Fitting a minibinder to phosphoribosylanthranilate isomerase

A surface that mixes hydrophobic and charged side chains poses a double problem: a binder must cover the nonpolar patches while replacing the water it strips from polar groups. Such a surface is found on N-(5'-phosphoribosyl)anthranilate isomerase from a Gammaproteobacteria bacterium, here paired with a 94-residue minibinder. All structures and binding outcomes below are computed rather than measured.

Target sequence: MPTMSVVVKFCGITTVEDAIHSVDFGCNAIGLNFYEHSRRLVSLKTAEAIVRSIGNSVKTVAVFVDPEVEEVMRVVKEVRVDYLQFHGDESAAFCEQFQVPFVKAISVTEGFDFDEFSDKYRRARALMLDSSAGVDRGGTGTTFDWALWPKGAKQRIILAGGLDETNVAQAIQQTNPWAVDVASGIEKDGGPAKDAQKMEAFMNEVLRVGG

Starting binder: MRERLDERARRLAERYPEARDDYEFYRENPGRAAPNIQERALRRAARRNGVPLSAISDLRDAAWDFDTYEEYAAHLERQFDVVEDILEEARRRR

At the outset, binder F25, A33, N36 and I37 gather around target L207. Arginines on the binder's third helix reach target D24, F25 and E200, while loop residue W64 lies against target K59, Y83 and W178. Each design applies swaps to the binder and is compared with the reference, the best design so far.

The first design combines A33M, A63K and F66W, and its predicted outcome is a loss. No reliable pose emerges. In the reference, binder A33 rests on target L207, while loop residues A63 and F66 graze target M4. All three side chains grow, so crowding is plausible, but no single swap can be blamed.

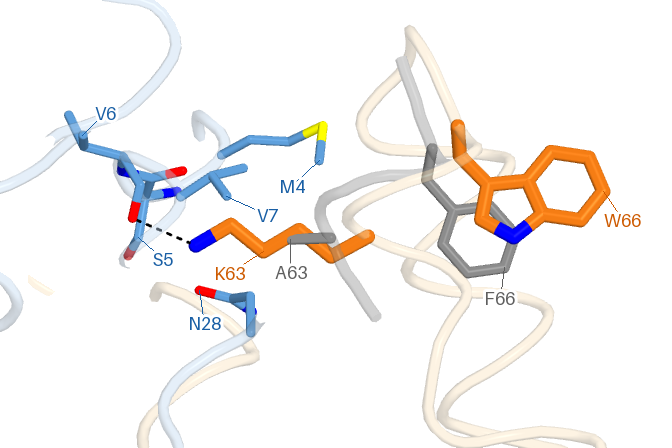
A63K and F66W near target M4, V7 and N28, with old side chains gray, new ones orange and target residues blue. Only one of the repeated predictions is pictured each time, with dashes for its possible hydrogen bonds; the discussion ignores those that don't recur across predictions.

With L53N and Y69D, modeling suggests that the binder loses affinity. Binder L53 lightly touches target S53 and S57, and binder Y69 brushes target T3 and M4. Both become smaller and more polar, and the complex cannot be placed confidently. Such faint contacts explain little.

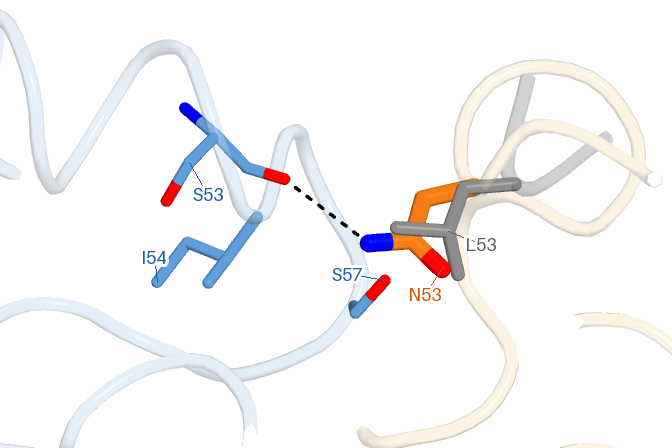
L53N beside target S53, I54 and S57.

For R32K with N36Q, the computed verdict is a gain. Binder R32 contacts target T3 and hydrogen-bonds to the G211 backbone, whereas lysine lies against target G210. The longer amide at binder position 36 moves from target L207 to S5. The pair may suit the target's neighboring chain ends better, and both swaps enter the reference.

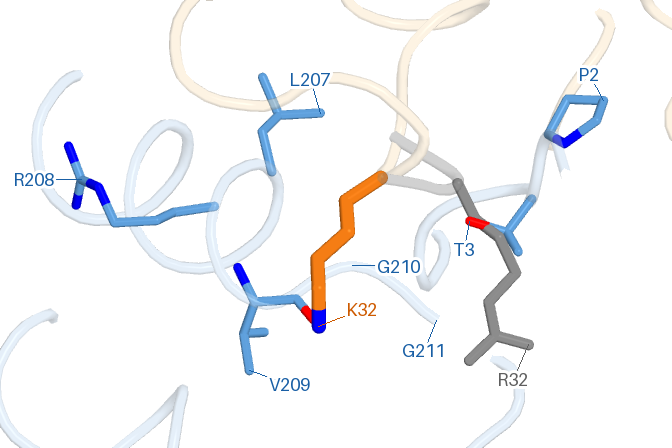
R32K near target T3, G210 and G211.

The predicted result of R43Q with A63S is a large loss. Binder R43, on the third helix, hydrogen-bonds to the backbone of target S57, which a shorter, neutral glutamine may not reach. Serine adds a hydroxyl near target V7. Without a dependable pose, both explanations remain tentative.

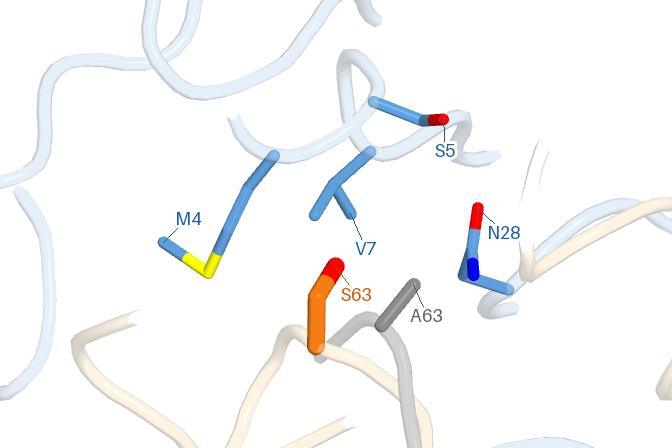
A63S near target M4, V7 and N28.

Upon R40L and R44M, the modeled affinity falls sharply, and no convincing complex forms. Binder R40 hydrogen-bonds to target N204 and the target F25 backbone, while binder R44 forms salt bridges with target D24 and E200. Neither replacement can reproduce these bonds, although the two losses need not matter equally.

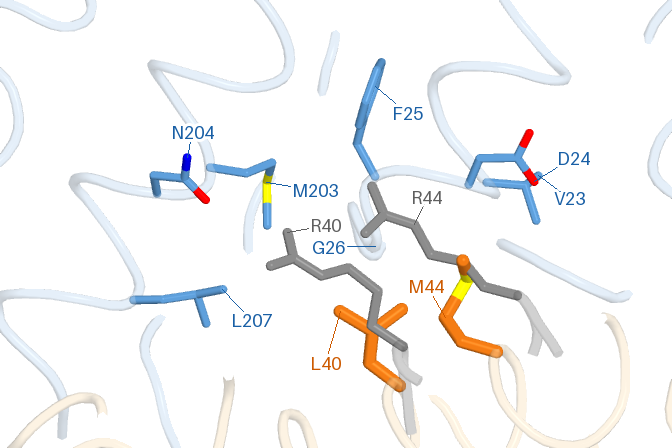
R40L and R44M facing target D24, F25 and N204.

Next come K32R, L53N and Y69D, with a computed verdict of heavy loss. Binder K32, L53 and Y69 contact target G210, I54 and P2, respectively, and the variant has no secure pose. This second setback for L53N with Y69D suggests that at least one of those positions prefers a larger, more hydrophobic side chain.

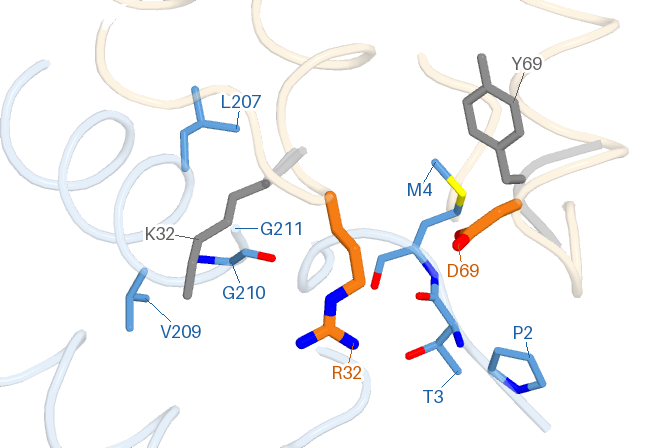
K32R and Y69D near target P2, T3 and G210.

The expected effect of R40F with D61N is a large loss. Phenylalanine cannot supply the hydrogen bonds of binder R40, and asparagine removes the charge from binder D61, a loop residue that hydrogen-bonds to target N28. The pose becomes uncertain. Suspicion falls on position 40 again, though it is never swapped alone.

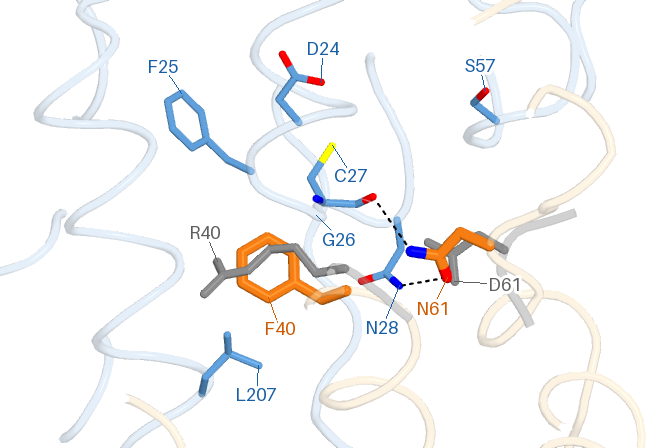
R40F and D61N near target F25, G26 and N28.

Modeling indicates that I37T with R60N costs much of the binder's affinity, leaving no trustworthy pose. Threonine offers target L207 less hydrophobic surface than binder I37 does. Binder R60 has mixed surroundings, pairing with target D82 but sitting near the positive target K59, so the effect of removing its charge is unclear.

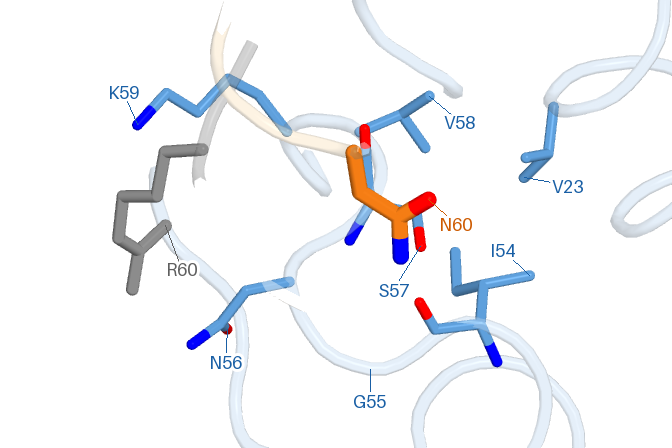
R60N, laid onto the earlier design's pose, near target N56, S57 and K59.

For E39K alone, the predicted verdict is a gain. The glutamate, on the binder's third helix, has no steady contact, and lysine only grazes target N28. However, binder R40 now meets target D24, and binder R43 and L53 meet target V23, while the hydrogen bond from binder W64 to target Y83 disappears. The charge reversal may help indirectly, by settling the helix near acidic target D24. E39K is carried forward.

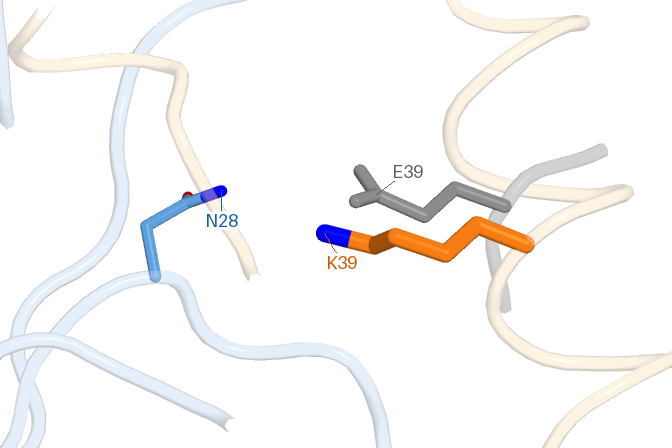
E39K beside target N28.

The computed outcome of I37V with R60F is a large loss. Valine still contacts target L207, but phenylalanine gives up the contacts of binder R60 with target N56 and S57. Binder D61 also loses its hydrogen bond to target N28. An aromatic ring may fit this polar loop poorly, although the smaller valine could contribute.

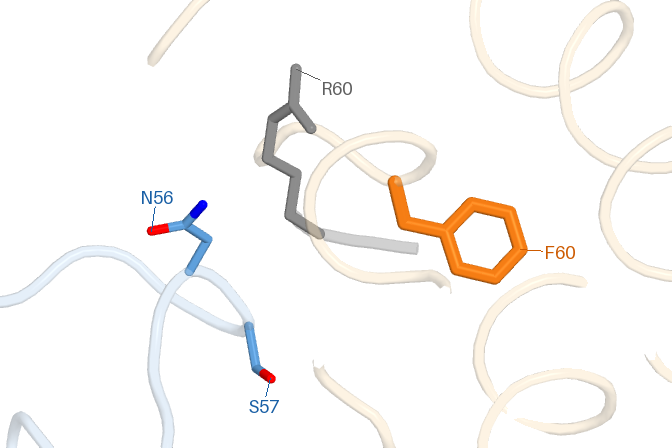
R60F near target N56 and S57.

Upon A63G, the model predicts weaker binding. Alanine lightly touches target M4, V7 and N28, whereas glycine makes a backbone hydrogen bond to target W178. Meanwhile, binder Q36 loses its hydrogen bond to target S5, and binder R60 leaves target N56. Glycine may loosen the loop at a cost that the new bond cannot repay.

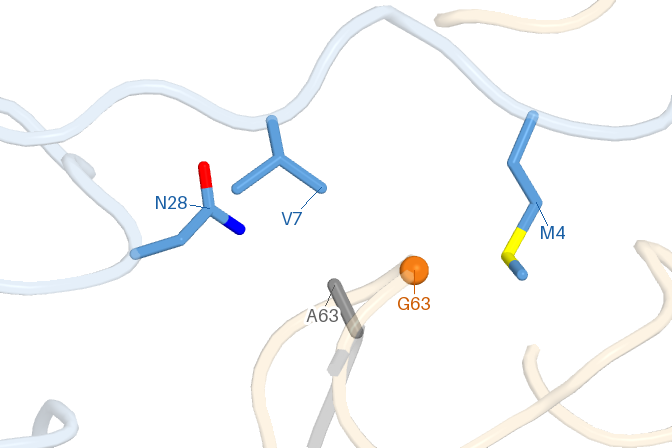
A63G near target M4, V7 and N28.

F25Y, D65N and D67E together receive a computed verdict of severe loss. Binder F25 lies against target N204, L207 and R208, where an added hydroxyl may be awkward. Binder D65 and D67 form salt bridges with target K59 and R156; one swap removes a charge and the other extends its reach. No reliable pose survives to separate these effects.

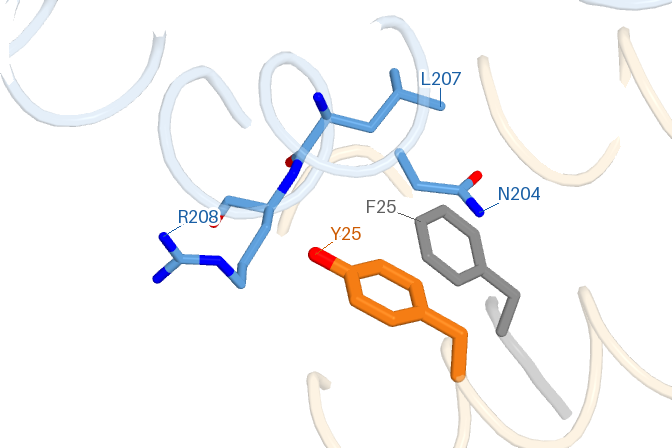
F25Y against target N204, L207 and R208.

The predicted consequence of N29D, D61Q and D65E is a large loss, with the binder's placement unresolved. Binder N29 contacts target R208, D61 bonds to target N28, and D65 pairs with target K59. Lengthening both loop aspartates may misplace their polar ends, since hydrogen bonds depend on geometry as well as charge.

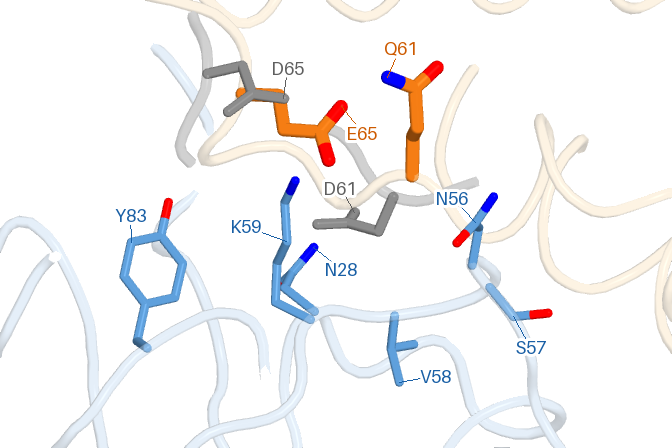
D61Q and D65E, laid onto the earlier design's pose, near target N28, K59 and Y83.

With A9M, D58H and E70D, modeling suggests that the binder gains affinity. None of these positions holds a steady target contact before or after. Elsewhere, binder Q36 gains contact with target L207, and binder W64 trades target V7 for K9. The contacts do not explain the improvement, but all three swaps join the reference.

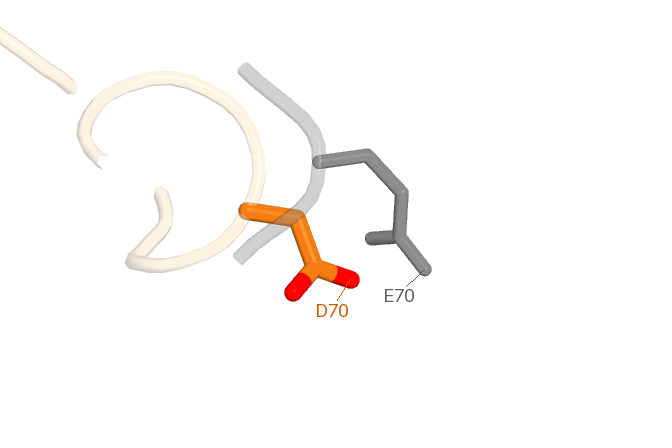
E70D, with the old binder laid onto the new pose and no target residue close enough to draw.

For A33V, L59V and D67E, the predicted verdict is a large loss. Binder V33 keeps target L207 and adds S5, V59 still brushes target S57, and E67 drifts from target R156 and W178 toward M4. Binder Q36 loses a hydrogen bond to target N28. Valine's branching may disturb the helix at position 33, but the cause is not isolated.

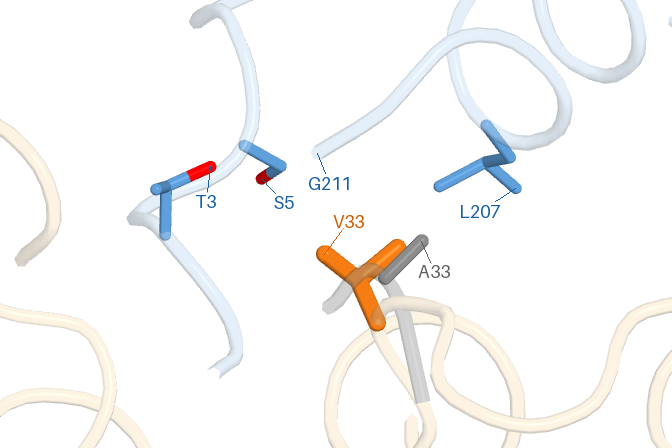
A33V near target S5 and L207.

The modeled outcome of N29W with D65S is a large loss. Tryptophan retains the loop's contact with target R208, but serine loses both the salt bridge to target K59 and the hydrogen bond to target Y83. Binder Q36 also leaves target L207. The missing carboxylate is a likely contributor, though tryptophan's bulk may matter too.

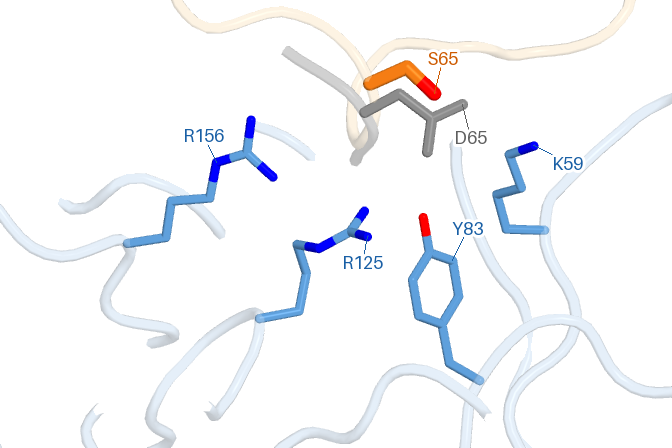
D65S near target K59, Y83 and R125.

Upon R44L and R60A, the binder is predicted to gain affinity. Leucine gives up the salt bridge to target E200 and only skims target D24. Alanine keeps contact with target N56 without placing a positive charge near target K59, against which binder D61 now rests. Relief of repulsion may help, but size or the accompanying swaps must also matter, since neutral asparagine and phenylalanine at position 60 appear in poorer designs. Both swaps are kept, and the tolerance of R44L points to R40L as the likelier problem in the earlier pairing with R44M.

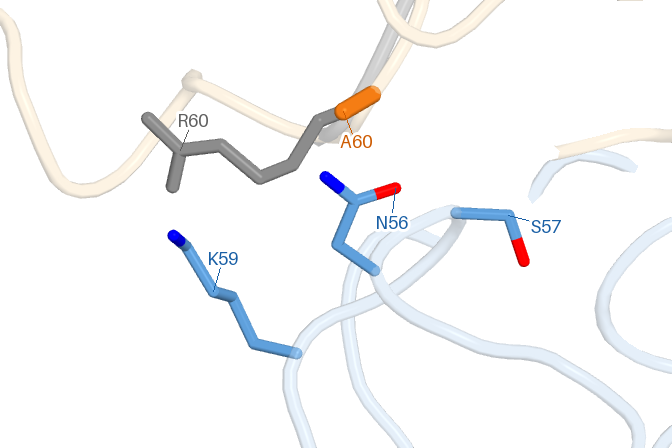
R60A near target N56, S57 and K59.

For F25Y, L53F and S57V, the computed verdict is a steep loss, without a credible pose. Tyrosine again adds a hydroxyl near target L207. Phenylalanine may crowd target V23 and I54, where binder L53 fits, and valine replaces a serine that grazes target N56. Any of the three could be responsible.

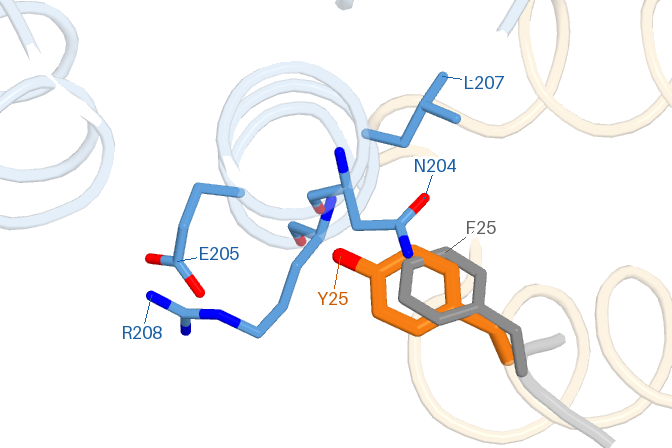
F25Y, laid onto the earlier design's pose, near target N204, L207 and R208.

The best design carries A9M, R32K, N36Q, E39K, R44L, D58H, R60A and E70D. Its modeled interface is confident, and its predicted binding is far better than that of the starting binder.

Final binder: MRERLDERMRRLAERYPEARDDYEFYRENPGKAAPQIQKRALRLAARRNGVPLSAISHLADAAWDFDTYDEYAAHLERQFDVVEDILEEARRRR

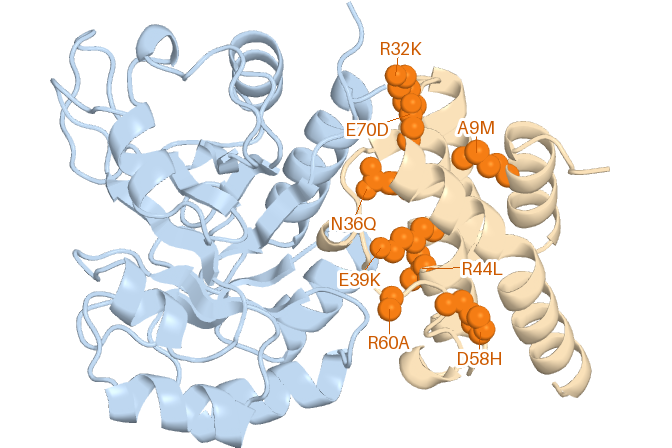
The whole final complex, with the target pale blue, the binder pale orange and side chains that differ from the start as orange spheres.

The predictions favor hydrophobic patches joined by well-placed polar groups. On the binder, phenylalanine at 25 and alanine at 33 cover target L207, and leucine at 53 covers target V23 and I54. Tryptophan at 64, never swapped, lies against target Y83, V103 and W178. Binder arginines at 40 and 43 bond to the target backbone, arginine at 47 pairs with target D24, glutamine at 36 bonds to target S5, and aspartate at 61 bonds to target N28. Lysine is favored over glutamate at binder position 39, and alanine suits 60 and 63.

The predictions discourage glycine at binder position 63. Less firmly, because these swaps come in groups, they discourage hydrophobic replacements for R40, tyrosine at 25, larger residues at 33, smaller ones at 37, and changes to the aspartates at 61, 65 and 67, although the last two hold no steady contact in the final model.